# Minibinder design against a Haloarculaceae HalOD1 output domain-containing protein

Target sequence: MASESSRTPGGASGLDRADPGDVIEDVAQVEDGRTLYIAHHDVEEDGLTVTLSLALAAAADSSPTEFLPRFQEYVDPDALDRMFRPQPNGDLRKGGPFQLSIEEYDVEIFNTGRIEIRE

Starting binder, 85 residues: SLSLNERLRKKLIRKGKKAYDRIEDPEDKKKIKNYIKAVQKLLDEYRKMLASGDENADEDVAELAKTDEFKSVLSPEMFKLVLSN

In silico complex, binder last:
């Protein structure tokens, strides 16, 4: 996988230790007629819900401030953050992707910190 | 504790500062600096709304962000630039 800041095949910008922060990719791929948006949350940081809200605002082509009241109608931010809180021992959380629907968006959240949003 | 709005804006400021350090183009650096100032100002105004007991602070700051002062500086393209770095 050749990954650089410009995005290459097979790589998300958060693939190695030199990319420790959260990244929201605007690369959209239409599969089965749906647009896919990809975001990465740093699994060592708390606050997945902030990352998700920023990613959904980007997918909706909205400013995060305009989107935030709508987002909070669907999601309890503290509950979601507790679900994905970093483990003290450094182990990744177990389980398959967590799935939820927010407005017309289908969201999958992976224990690696990858977030997939399908419109 | 901090509201989601405050946590979101603090993260936006932090990501802006990281993008400022990573991006070389002087015109983009200037835009990022203006973005950081604008997000900080919105955070300050939101906190004033909370302190005054505004039960609609989330909506009110969203309306403030739509005004000309903020709209062109905090464009969707600008958020994508900052958050992709």
């Amino acid at each position: 996988m050749a990954s650089e800041s410009s995005r290459t095949p097979g790589g998300a910008s958060g693939l190695d230790r030199a990319d420790p922060g959260d990244v929201i990719e605007d690369v959209a791929q239409v599969e089965d007629g749906r647009t896919l948006y990809i975001a990465h949350h740093d699994v060592e940081e708390d606050g997945l819900t902030v990352t998700l809200s920023l990613a959904l605002a980007a997918a909706a082509d909205s400013s995060p401030t305009e989107f935030l009241p709508r987002f909070q109608e669907y999601v309890d931010p503290d509950a979601l953050d507790r679900m994905f809180r970093p483990q003290p021992n450094g182990d990744l959380r177990k389980g398959g992707p967590f799935q939820l629907s927010i407005e017309e968006y289908d969201v999958e959240i992976f224990n690696t910190g990858r977030i997939e949003i399908r419109e | 504790s901090l509201s989601l709005n405050e946590r979101l804006r603090k993260k936006l400021i932090r990501k802006g500062k990281k993008a400022y350090d990573r991006i070389e183009d002087p015109e983009d650096k200037k835009k990022i600096k203006n973005y950081i100032k604008a997000v900080q100002k919105l955070l300050d105004e939101y906190r004033k709304m909370l302190a005054s007991g505004d039960e609609n602070a989330d909506e009110d700051v969203a309306e403030l962000a739509k005004t000309d002062e903020f709209k062109s500086v905090l464009s969707p393209e600008m958020f994508k630039l900052v958050l992709s770095n």

The target site is largely helical, with nonpolar residues such as V50, L54, P64 and L68 alongside polar T65 and acidic D22, D61 and D81. The starting binder meets it with helices 1, 3 and 5.

All structures and changes in binding here are computed, and none has been checked by experiment. Each step is compared with the baseline, the best design so far, and edits always refer to the binder.

## Helix 5 and the periphery

Step 1, D58A+L74F+L83F, is predicted to underperform the baseline by a wide margin. In the baseline, binder D58 hydrogen-bonds to target Q72 and binder L74 grazes target S63. Binder L83 rests against target I24 and L54, with a backbone hydrogen bond to I24. Alanine cannot make the Q72 bond, and the phenylalanines may crowd their neighbours, but the variant has no reliable pose to check this against. The edits are dropped.

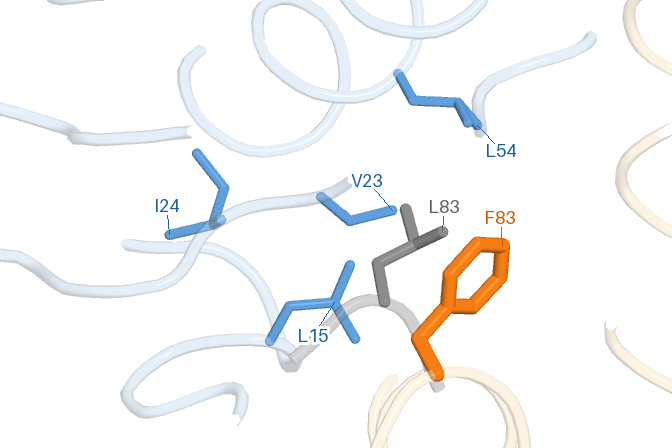
L83F near target I24 and L54, with the old side chain gray, the new one orange and target residues blue. Each close-up shows one of several predicted models, with close polar atoms joined by dashes; a bond that most other predictions lack is treated as absent in the text.

Step 2, K10L+K37D+N85Q, gives a variant expected to associate more readily than the baseline. These positions, in helix 1, helix 2 and the tail, make no lasting target contact before or after. Elsewhere, binder R14 gains a salt bridge to target D46, binder F79 trades target S63 for L54 and A57, and binder R7 loses its bridge to target D78. The benefit seems indirect and cannot be assigned to one edit. All three enter the baseline.

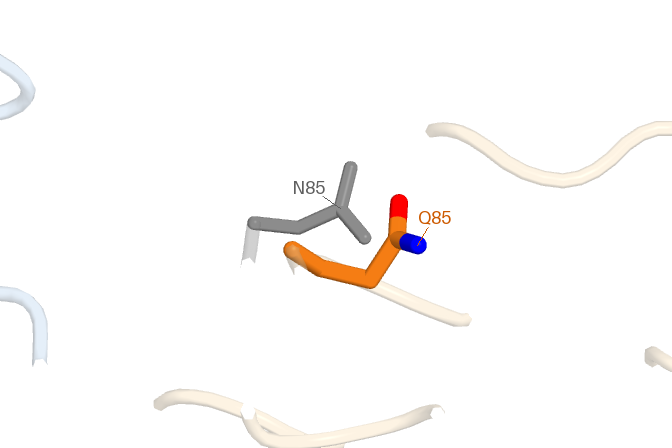
N85Q, with no target residue near enough to draw.

## Helix 1 and the nonpolar surface

In step 3, N5I+K66R, predicted affinity stays about the same. Binder position 5 still lies against target L68, and binder position 66 against target E66. The nonpolar isoleucine might seem a better partner for leucine, but the pair of edits shows no advantage and is not kept.

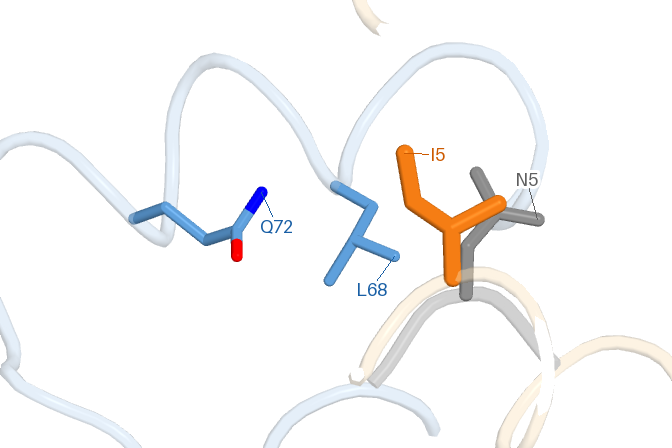
N5I beside target L68 and Q72.

With K11N+L12Y in step 4, the modelled binder appears to bind far less tightly. In the baseline, binder K11 lies across target V50 and L54, and binder L12 also meets L54. Asparagine lacks lysine's long hydrocarbon stem, and tyrosine may be too bulky here. Both explanations are tentative, since the variant cannot be placed with confidence. The baseline stands.

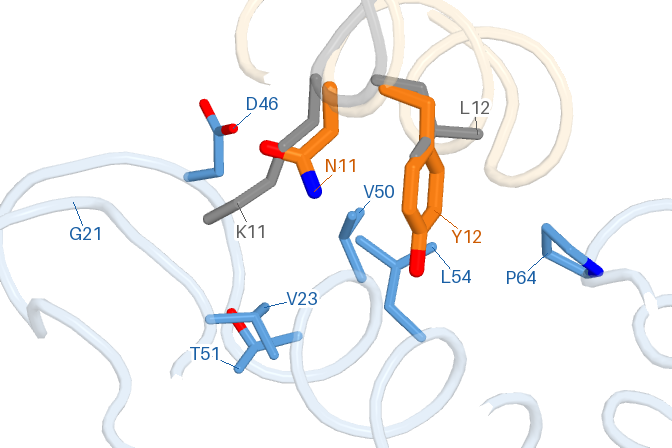
K11N+L12Y laid onto the earlier pose, near target V50, T51, L54 and P64.

Step 5, L4F+R22K+E59L, roughly matches the baseline in prediction. Binder F4 covers the same target residues as the leucine (T49, V50, L68, F71, Q72 and P77), suggesting that this pocket accepts either hydrophobic shape. Binder position 22 stays off the interface, while position 59 loses touch with target P69. Nothing carries forward.

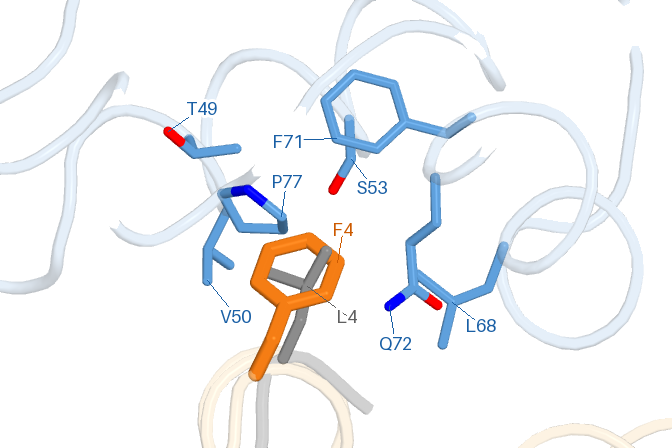
L4F among target T49, V50, L68, F71, Q72 and P77.

## Around target P64 and T65

Step 6, R9A+D37K+Q85N, gives a variant expected to associate far less readily. Binder R9 both hydrogen-bonds to and leans on target T65, whereas alanine does neither. Binder A62 and A65 also lose T65, and binder L12 loses target L54. Uncovering the threonine is a plausible cause, although the other edits undo part of step 2 and may contribute. The set is discarded.

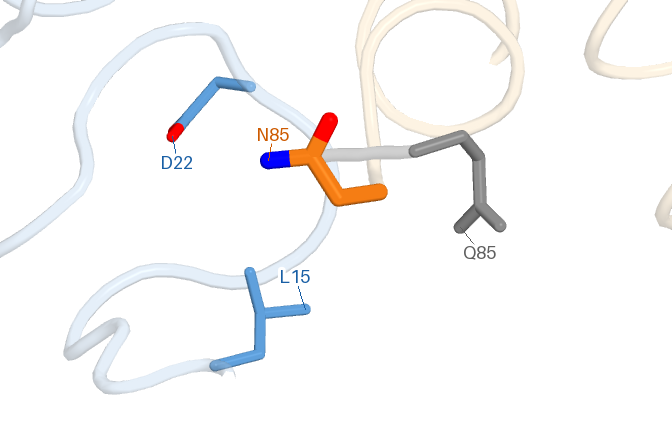
Q85N near target L15 and D22.

In step 7, E59M+F79V, predicted affinity falls sharply. Binder F79, on helix 5, spans target L54, A57, A58 and P64, but valine reaches only P64. Binder M59 only brushes target P69, where the glutamate packed, and binder R14 loses its bridge to target D46. The lost aromatic coverage probably matters most, though it is not tested alone. Neither edit is kept.

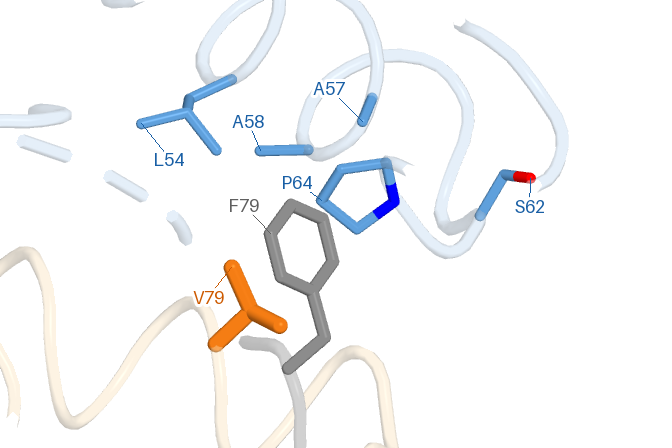
F79V facing target L54, A57, A58 and P64.

With R9H+I23V in step 8, the binder is predicted to bind more tightly. Binder H9 keeps both the hydrogen bond and the packing with target T65, while binder loop position 23 remains out of contact. Binder L42 and V61 now meet T65, although binder A62 leaves it and binder L83 leaves target L54. The compact histidine may let helices 2 and 3 settle around the threonine, but V23 could also play a part. Both edits join the baseline.

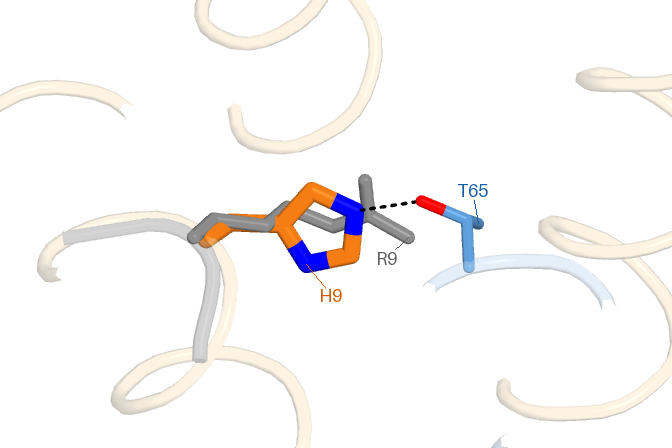
R9H beside target T65.

Step 9, L42V+K66Q+K80R, is computed to be about level with the baseline. The shorter binder V42 hardly reaches target T65, while binder Q66 adds a hydrogen bond to target E66. Binder R80 keeps the lysine's salt bridge to target D61 but gives up its packing and hydrogen bond with target A58. Gains and losses may cancel, and the baseline is unchanged.

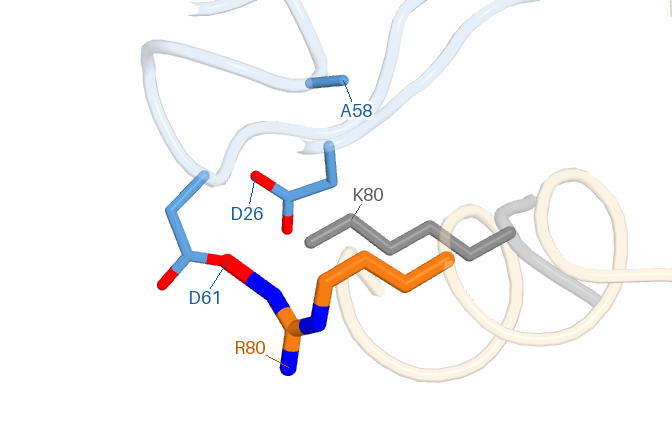
K80R near target D26, A58 and D61.

Step 10, G16A+Q85N, gives a variant expected to associate about as readily as the baseline. Neither the helix 1 position nor the tail holds a steady target contact in either form. Binder K11 gains a hydrogen bond to target T51 without evident benefit, and the edits are left behind.

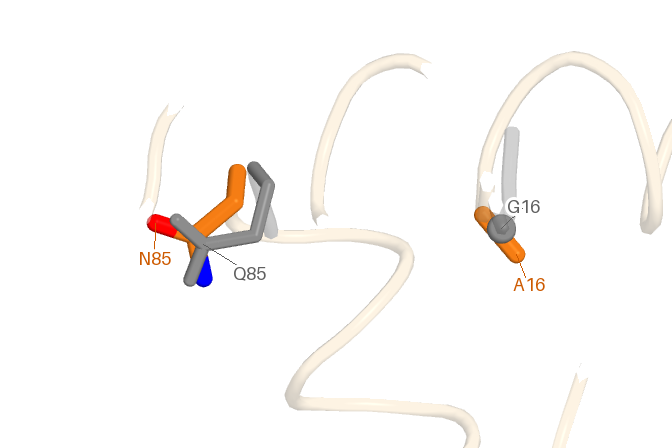
G16A+Q85N, with no target residue close enough to show.

In step 11, H9Y+L74F, predicted affinity drops steeply. Binder Y9 keeps the hydrogen bond to target T65 but no longer packs against it. On helix 4, binder F74 presses against target S63, P64 and T65, where leucine only grazed S63. The pose shifts, separating binder L4, L12 and L42 from target V50, P64 and T65, respectively. Either larger side chain could be displacing the binder, and both are dropped.

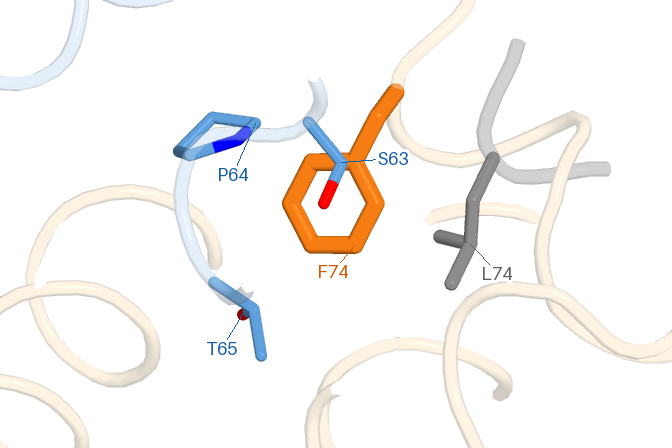
L74F by target S63, P64 and T65, with the old binder laid onto the new pose.

With L42Y+E59I+L74P in step 12, the modelled binder appears to bind about as tightly. Binder Y42 still meets target T65, and binder I59 loses a faint contact with target P69. Binder P74 sits against target P64 and makes a backbone hydrogen bond to target S63. Losses elsewhere, including the bond from binder D58 to target Q72, may offset this. The baseline stays.

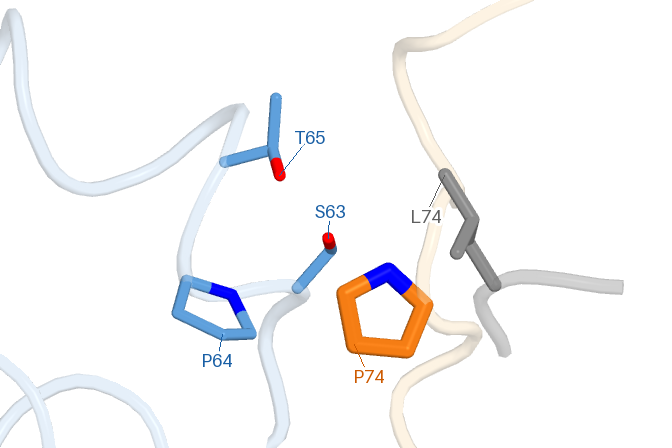
L74P next to target S63, P64 and T65.

Step 13, R22I+A65L, is predicted to roughly match the baseline. Binder position 22 loses a glancing contact with target A18. On helix 3, binder L65 keeps the alanine's contact with target T65 and extends to target E66. There seems to be room for a larger side chain here, but the pair is not adopted.

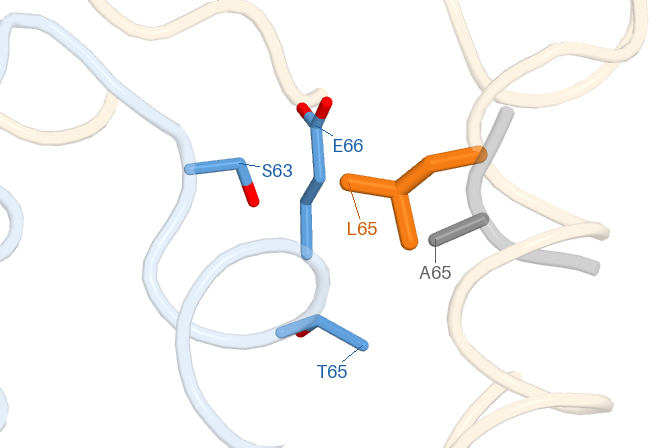
A65L near target S63, T65 and E66.

## The acidic rim

Step 14, K15Y+P76Q, gives a variant expected to associate about as readily. Binder Y15 trades a salt bridge with target D22 for a hydrogen bond to its backbone, and adds packing against target I24 and L54. Binder Q76 stays against target D61 and S62, adding a hydrogen bond to the S62 backbone. Contacts lost elsewhere may balance these gains, and neither edit is retained.

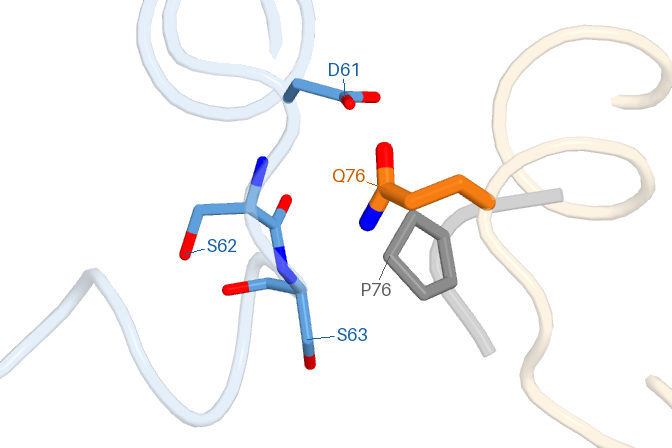
P76Q beside target D61, S62 and S63.

In step 15, R7Y+P76E+L83F, predicted affinity goes far down. Tyrosine removes the charge that pairs binder R7 with target D81. Glutamate puts an acid where binder P76 touched target D61, and phenylalanine adds bulk where binder L83 met target I24. Any of these could hurt, and no dependable pose emerges to distinguish them. The set is discarded.

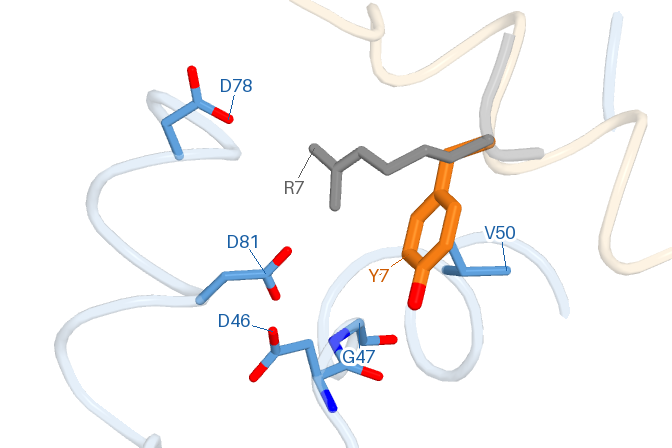
R7Y near target D46, D78 and D81.

With K18R+K80R in step 16, the binder is predicted to bind about as tightly. Binder R18 turns a marginal contact with target D19 into a salt bridge, while binder R80 again keeps target D61 and loses A58. The two may offset each other, and the baseline holds.

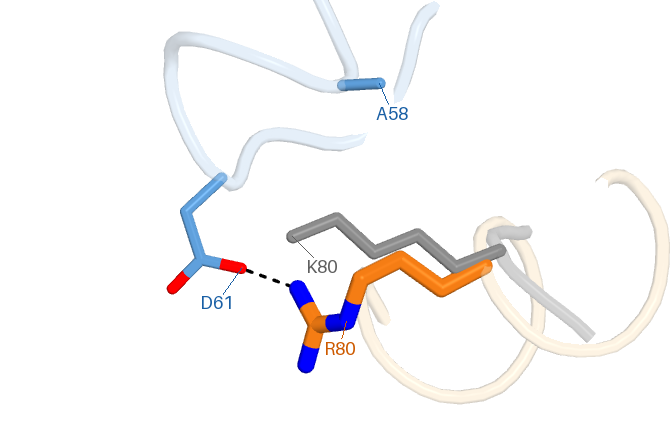
K80R beside target A58 and D61.

## The whole interface

The best design is the baseline from step 8, carrying R9H+K10L+I23V+K37D+N85Q. It is predicted to bind far better than the start, with a confidently modelled interface.

Final sequence: SLSLNERLHLKLIRKGKKAYDRVEDPEDKKKIKNYIDAVQKLLDEYRKMLASGDENADEDVAELAKTDEFKSVLSPEMFKLVLSQ

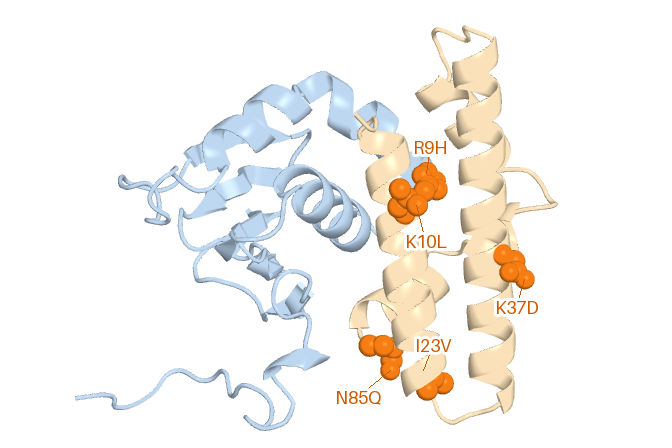
The final complex, with the target pale blue, the binder pale orange and side chains that differ from the start as orange spheres.

The predictions favor a hydrophobic centre: leucine or phenylalanine at binder position 4, leucines at 8 and 12, and a broad side chain like F79 over target L54, A57, A58 and P64. At binder position 9, they favor a residue that both packs against and hydrogen-bonds to target T65, as histidine does in the best design, supported by binder L42, V61 and A65. Around the rim, basic side chains suit the target's acids: binder R7 pairs with target D81, binder K11 and K15 with target D22, and binder K80 with target D61. Tyrosine also appears tolerated at binder position 15.

The predictions disfavor variants that shorten binder positions 9, 11 or 79 to alanine, asparagine or valine, respectively. They also disfavor those with tyrosine at 7, 9 or 12, phenylalanine at 74 or 83, or glutamate at 76. Each of these comes with other edits, so its individual cost remains an inference.